The binding site on ribosome maturation factor RimM posed a mixed chemical problem: exposed hydrophobic side chains to cover, backbone groups to pair with, and an acidic loop close by.

Target sequence: MNGFLDMTEKSSLVLVGQVGGGFGVKGEVKVTAFTADPLALRAYGPLLRADGSPGLTLSSARPTKEGIVGRAAEIQTKEQADALRGLKLYVPRDRFPAPDEDEFYLADLIGVEARDPEGQVLGTVRAVQNFGADDMLEITPAAGGQTWYLPFTKVCVPDLHLSDGWLLAVRPTEVGEREPD

Starting minibinder, 74 residues: SNSYWDRVEVRVYLKAGEDDEKDPPVFNVSEKKAEEMLKQFEELKNKPEYALSLNGEPILRMKFIKAVKIRRRR

A model of the two together, with the target as the first chain:
């Protein structure tokens, strides 16, 4: 990812598996696969932890009823494999199949430039607050100063140009009901 | 026209986290596709050999799915 998307601290992650512990005595590891194709766990390449740090990289895999058994460079003994039992394994969203071209996580909006209908750059999305009723985009203004909130609704964000790194923002100037921090 | 706002979120909650449901897989799809995914789950959730599919592509194994929920933008 380049440009505005590189300004995000990390991409959205998708949970794809969980380490089940050692298999046999020679350092093979069991991994439960949540994906329809359990061999995708090797095909993705390096699998990540929830925080985006390295989790496990499979050098071999064969399918099992629950997922796979395989080898990983990080694991040479049964004891090492057992120490990883319960480790949840993730991939970036863009490696997980997306059925439509406009499918994305709301977190993918972080770092996207907000422009008004006249093309004026208002700022960039700093955060998405997602707690039930409405999603809110926290905008860092281009001119500086305090962040402000833009409701993530069709009225306030009528167009998304995410491949170009921007969205159309329409501020409801008469509403005055933005939710400050 | 901007088709995003004609979409709904399908959130697919996995059993693996027990109570860890903060970041389920999310698919932003048409309402028709969302209803098809929910119907697949309701009909096939007890058949562990099946996968939830979208547009004919199997994505996640039914046996590991706890719930499928549709969230509409309003």
């Amino acid at each position: 990812m380049n440009g505005f998307l590189d300004m995000t601290e990390k991409s959205s992650l998708v949970l794809v598996g969980q380490v089940g512990g050692g298999f046999g005595v020679k350092g093979e590891v069991k991994v439960t696969a949540f994906t329809a194709d359990p061999l995708a766990l090797r095909a993705y390449g390096p699998l990540l932890r929830a925080d985006g740090s390295p989790g496990l990289t499979l050098s071999s895999a064969r399918p099992t009823k629950e997922g796979i058994v395989g080898r990983a460079a990080e694991i040479q003994t049964k004891e090492q494999a057992d120490a990883l039992r319960g480790l949840k394994l993730y991939v970036p969203r863009d490696r997980f199949p997306a059925p439509d071209e406009d499918e994305f996580y709301l977190a993918d909006l972080i770092g996207v430039e907000a422009r008004d209908p006249e093309g004026q750059v208002l700022g960039t999305v700093r955060a998405v607050q997602n707690f039930g009723a409405d999603d809110m985009l926290e905008i860092t203004p281009a001119a500086g100063g305090q962040t402000w909130y833009l409701p993530f609704t069709k009225v306030c964000v009528p167009d998304l140009h995410l491949s170009d790194g921007w969205l159309l923002a329409v501020r409801p100037t008469e509403v005055g009901e933005r939710e400050p921090d | 026209s901007n088709s995003y706002w004609d979409r709904v979120e399908v959130r697919v909650y996995l059993k693996a986290g027990e109570d860890d449901e903060k970041d389920p897989p999310v698919f932003n799809v048409s309402e028709k596709k969302a209803e098809e995914m929910l119907k697949q789950f309701e009909e096939l959730k007890n058949k562990p050999e099946y996968a939830l599919s979208l547009n004919g592509e199997p994505i996640l194994r039914m046996k590991f799915i706890k719930a499928v929920k549709i969230r509409r933008r309003r």

At the start, binder L14, A16, L60, R61 and F64 gathered around target F34, while binder Y4 and W5 lay against a second patch at target F152. Binder R7 and K33 formed salt bridges to the acidic loop spanning target D100 to E103. Every structure here, and every gain, loss or lack of change, was computed rather than measured.

## Candidate 1: K22->Y

The loop mutation K22->Y raised predicted affinity over the starting design. The lysine had made no steady contact, whereas the tyrosine rested against target L15, probably covering hydrophobic surface with its ring. This candidate became the current lead.

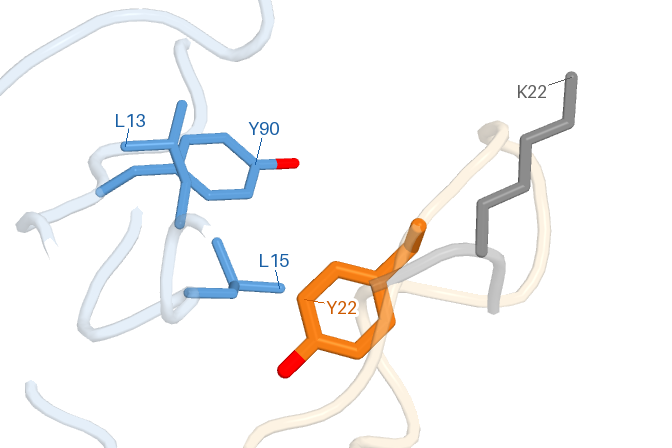
K22->Y near target L13, L15 and Y90, with the old binder laid onto the new pose (old side chain gray, new orange, target residues blue). In every panel, a dashed line is a polar contact in that particular model; the discussion ignores those that don't recur across predictions.

## Candidate 2: K33->E

With K33->E in the first helix, predicted affinity was much lower. The lysine had formed a salt bridge with target D100, and the mutant could not be placed reliably on the target. Repulsion between glutamate and the acidic loop was a likely cause. K33 stayed.

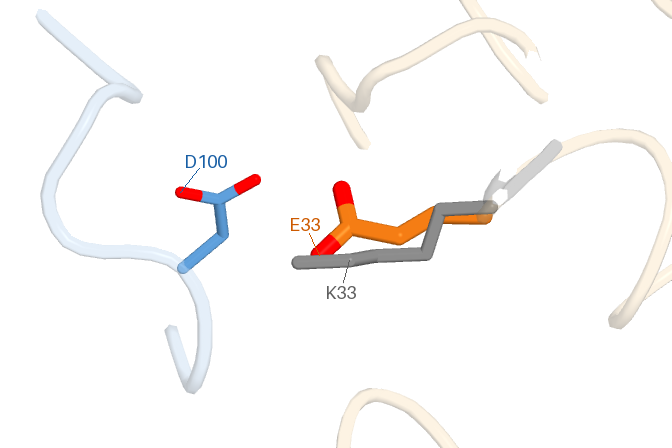
K33->E beside target D100, with the variant laid onto the earlier pose.

## Candidate 3: P25->W and A51->S

Predicted affinity was higher with P25->W in the second strand and A51->S in the third, and both were carried forward. Proline had touched target V14; tryptophan kept that contact, reached target F96 and hydrogen-bonded to the backbone of target L15. Binder position 51 only grazed target A36 before and after.

The pose shifted, so that binder D23 gained a hydrogen bond to target Y90 while binder F27 and L60 left target F96. Tryptophan, with its broad ring and ability to donate hydrogen bonds, seemed the likelier contributor, but neither mutation was tested alone.

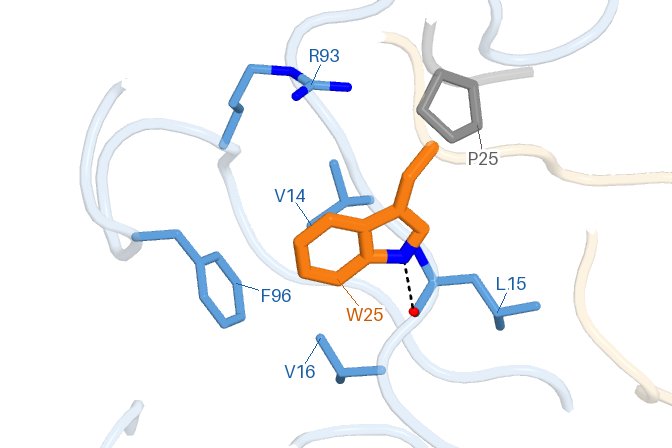
P25->W among target V14, L15, V16, R93 and F96.

## Candidate 4: K63->P

K63->P, in a loop, left predicted affinity about the same and was not adopted. Proline gave up a salt bridge to target E66 and a hydrogen bond to the backbone of target K65. In the shifted pose, binder E18 paired with target K88 and binder Y22 met target S11. Either these contacts compensated, or the lysine had contributed little.

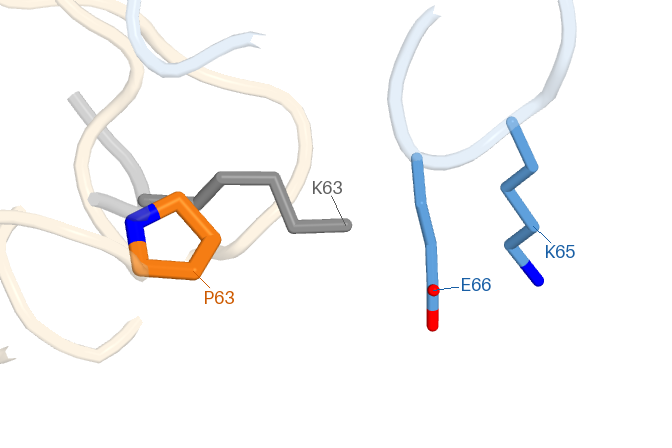
K63->P beside target K65 and E66.

## Candidate 5: E18->D and E57->K

Together, E18->D in a loop and E57->K in the fourth strand gave higher predicted affinity, and both entered the current lead. Binder D18 brushed target K88, where glutamate had made no steady contact, and position 57 lost its contact with target P97.

As the pose shifted, binder K33 formed a salt bridge with target D102, binder N55 hydrogen-bonded to target D100, and binder Y22 met target K10. Replacing a negative charge with a positive one near the acidic loop may have helped, although the effects of the two mutations could not be separated.

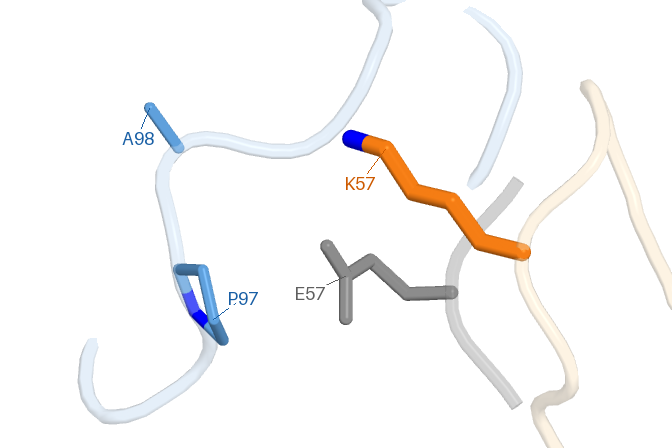
E57->K near target P97 and A98.

## Candidate 6: I59->Q and F64->Y

Predicted affinity fell when I59->Q in the fourth strand was combined with the loop mutation F64->Y, so neither was kept. Position 59 retained its backbone hydrogen bond with target A36. The tyrosine still lay against target T32 and F34 and added hydrogen bonding to target E66, but lost target A33.

Elsewhere, binder N55 and L60 gained contacts, while binder Y22 lost target K10 and binder D23 lost target L15 and K88. New hydrogen bonds must repay the cost of displacing water, and these may not have done so. Either mutation could have been responsible.

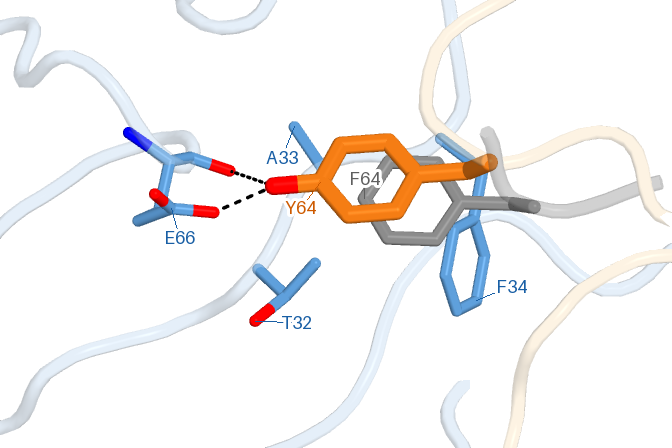
F64->Y with target T32, A33, F34 and E66.

## Candidate 7: E21->W and F27->W

E21->W in a loop and F27->W in the second strand made no appreciable difference to predicted affinity. Position 21 had no steady partner in either form. Binder W27 settled against target P99, whereas phenylalanine had only skimmed target E103. Binder L54 and N55 also reached target P99, but binder K33 and N55 lost their bonds to target D102 and D100, respectively. The exchanges may have cancelled out, and the current lead stood.

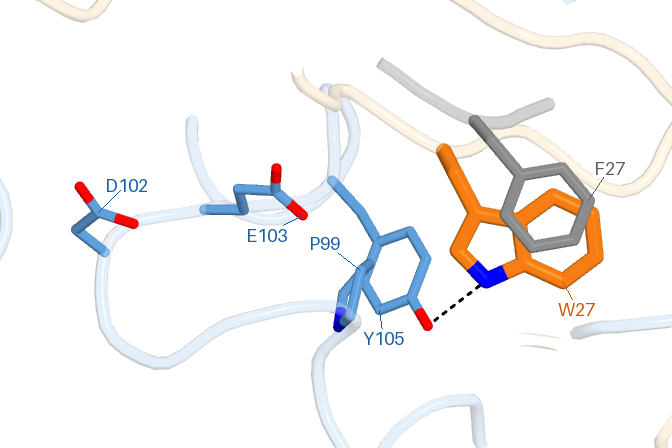
F27->W near target P99, D102, E103 and Y105.

## Candidate 8: P24->A

Predicted affinity held steady with the loop mutation P24->A, which was not retained. Neither residue engaged the target. Nearby, binder Y22 gained contact with target Y90 and hydrogen bonds to the backbones of target K10 and A50, with no evident benefit.

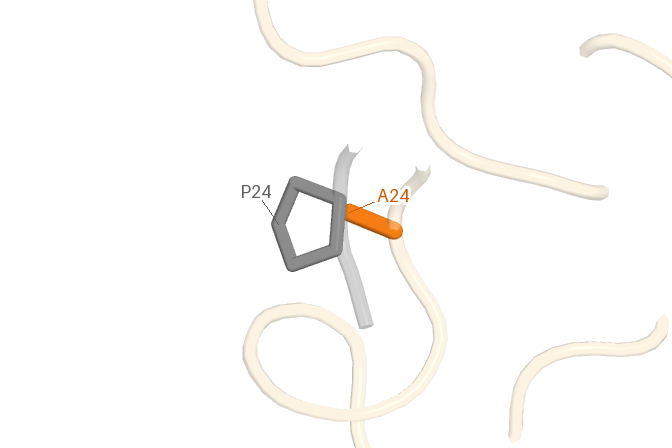
P24->A, with no target residue close enough to be drawn.

## Candidate 9: S53->T

S53->T in the third strand was neutral for predicted affinity. Threonine generally suits strands, but neither side chain made steady contact here, and the only gain was binder L54 meeting target P99. Serine remained.

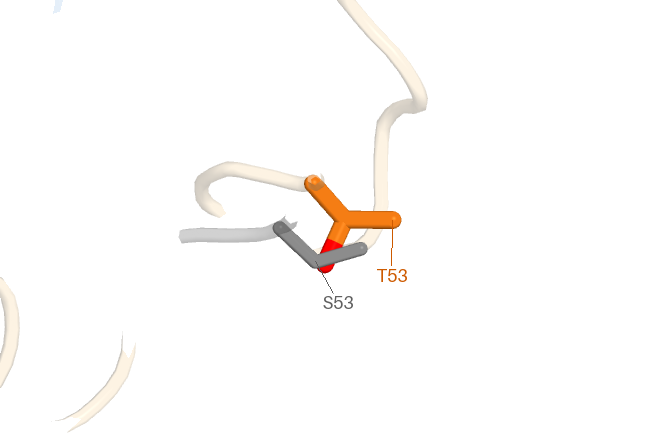
S53->T, with no target residue within drawing range.

## Candidate 10: N46->D

After the loop mutation N46->D, predicted affinity was essentially unchanged. Neither residue had a steady target partner, so the added charge probably lay too far away to matter. It was not carried forward.

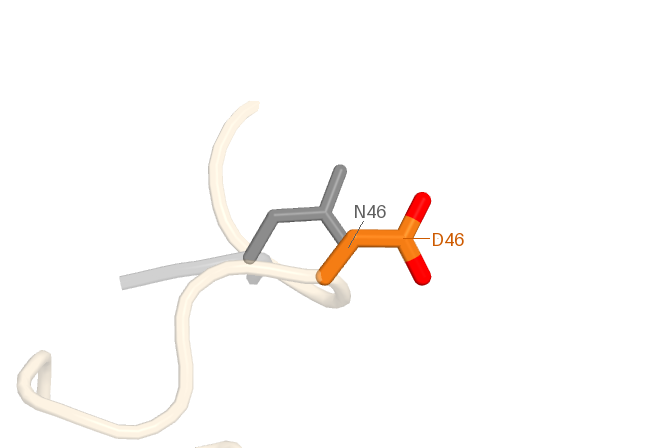
N46->D, with no target residue near enough to show.

## Candidate 11: W25->M and V29->Y

The second-strand pair W25->M and V29->Y lowered predicted affinity sharply and was discarded. Methionine still touched target V14 and F96, but lost target T35 and the hydrogen bond to the backbone of target L15. Valine had rested against target D102, whereas tyrosine only grazed target P99.

Binder D23 also lost target L15 and K88, and binder Y22 moved from target K10 to K88. The result fitted a role for tryptophan beyond simple hydrophobicity, though the mutation at position 29 could have contributed too.

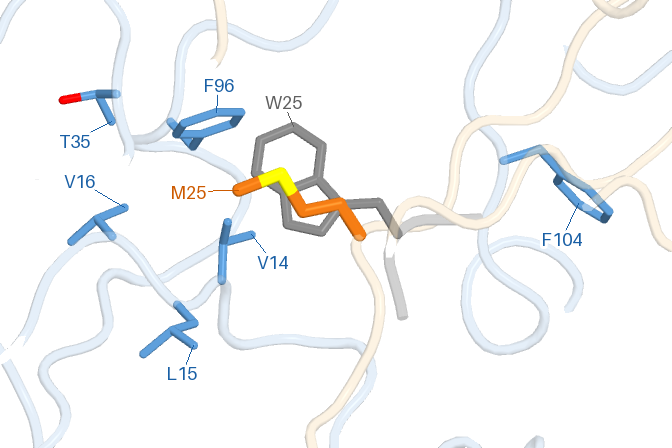
W25->M among target V14, L15, V16, T35, F96 and F104.

## Candidate 12: S3->N and P24->A

Combining the loop mutations S3->N and P24->A gave about the same predicted affinity as the current lead. Unlike serine, asparagine reached target P158 and D159, but only marginally. Position 24 again made no steady contact, while binder Y22 gained target A50 and Y90, much as with P24->A alone. Neither mutation was kept.

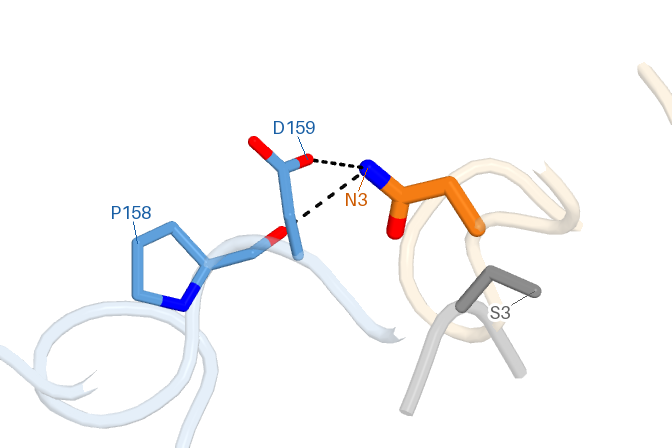
S3->N near target P158 and D159, with the old binder laid onto the new pose.

## Candidate 13: F27->V

Predicted affinity was far lower with F27->V in the second strand, and phenylalanine stayed. Its direct contacts did not explain the drop: it had only skimmed target E103, and valine had no steady partner. However, binder W25 lost target T35 and its hydrogen bond to target L15, while binder N28 and V29 gained target F104 and E103, respectively.

Since tryptophan had been tolerated at position 27 in candidate 7, a large aromatic ring there may have held the strand, and with it W25, in place.

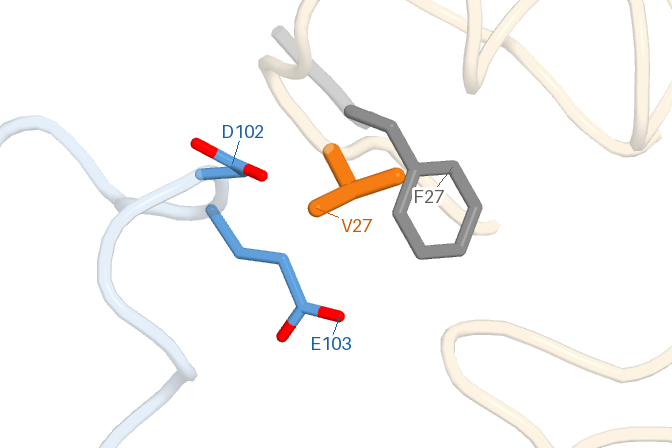
F27->V beside target D102 and E103.

## Candidate 14: K63->Y and R73->V

The loop mutations K63->Y and R73->V led to lower predicted affinity and were dropped. Tyrosine lost the salt bridge with target E66, and position 73 had no steady contact before or after. Binder Y22, K33 and F64 also lost target K10, D102 and A33, respectively. Because K63->P had removed the E66 bridge without penalty, these wider changes were a plausible cause, but they could not be traced to either mutation.

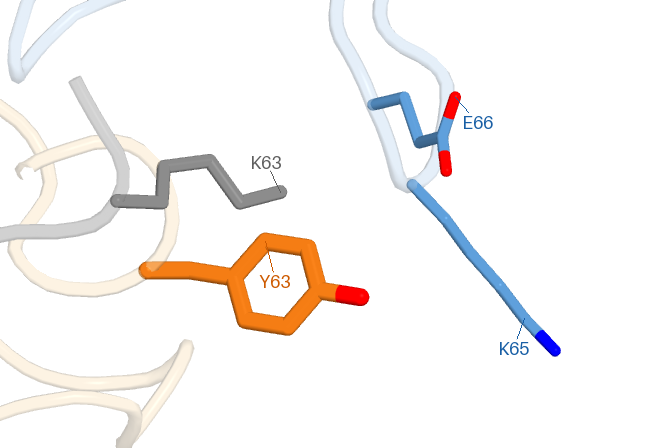
K63->Y beside target K65 and E66.

## Candidate 15: R7->L and L60->M

With R7->L in a loop and L60->M in the fourth strand, predicted affinity dropped steeply, and neither was adopted. Arginine had lightly touched target E101 and D102; its replacement lay against target F104, which binder N28 also reached. At position 60, firm contact with target F34 gave way to glancing contacts with target F34, T35 and A36, and binder R61 no longer nestled against F34. Looser coverage of that ring, loss of positive charge by the acidic loop, or both could have explained the drop.

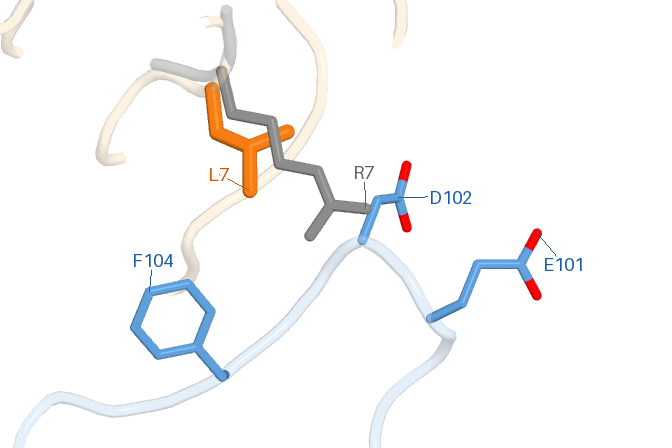
R7->L near target E101, D102 and F104.

## The resulting design

Candidate 5 was the best overall, carrying E18->D, K22->Y, P25->W, A51->S and E57->K. Its predicted affinity was much higher than that of the starting design, and its interface was modelled with confidence.

Final sequence: SNSYWDRVEVRVYLKAGDDDEYDPWVFNVSEKKAEEMLKQFEELKNKPEYSLSLNGKPILRMKFIKAVKIRRRR

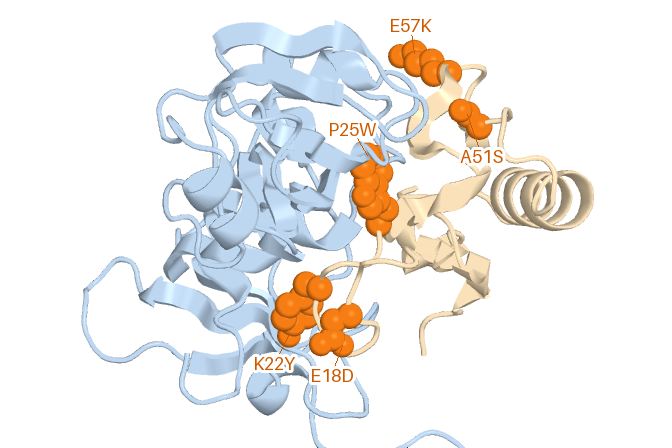
The whole final complex, with the target pale blue, the binder pale orange and side chains that differ from the start as orange spheres.

## What the predictions favored

The favored interface surrounded target F34 with binder L14, A16, L60, R61 and F64, secured by backbone hydrogen bonds from binder I59 and R61 to target A36 and F34. Binder Y4 and W5 covered the patch at target F152, though neither was varied. The predictions also favored aromatic side chains on the binder: tyrosine at 22, tryptophan at 25 against target V14 and F96, and a large ring at 27 despite its scant direct contact. The evidence for W25 came only from paired mutations. Between Y22 and W25, binder D23 paired with target K10 and K88.

Near the target's acidic loop, the predictions favored lysine over glutamate at binder position 33 and, less certainly, positive charge at 7 and 57. The clearest things to avoid were an acid at 33 and a small branched side chain at 27. Pairs that put methionine at 25 or 60, more polar residues at 59 and 64, or tyrosine at 63 with valine at 73 also lowered predicted affinity. The mutations tried at the peripheral positions 3, 21, 24, 46 and 53 brought no predicted gain.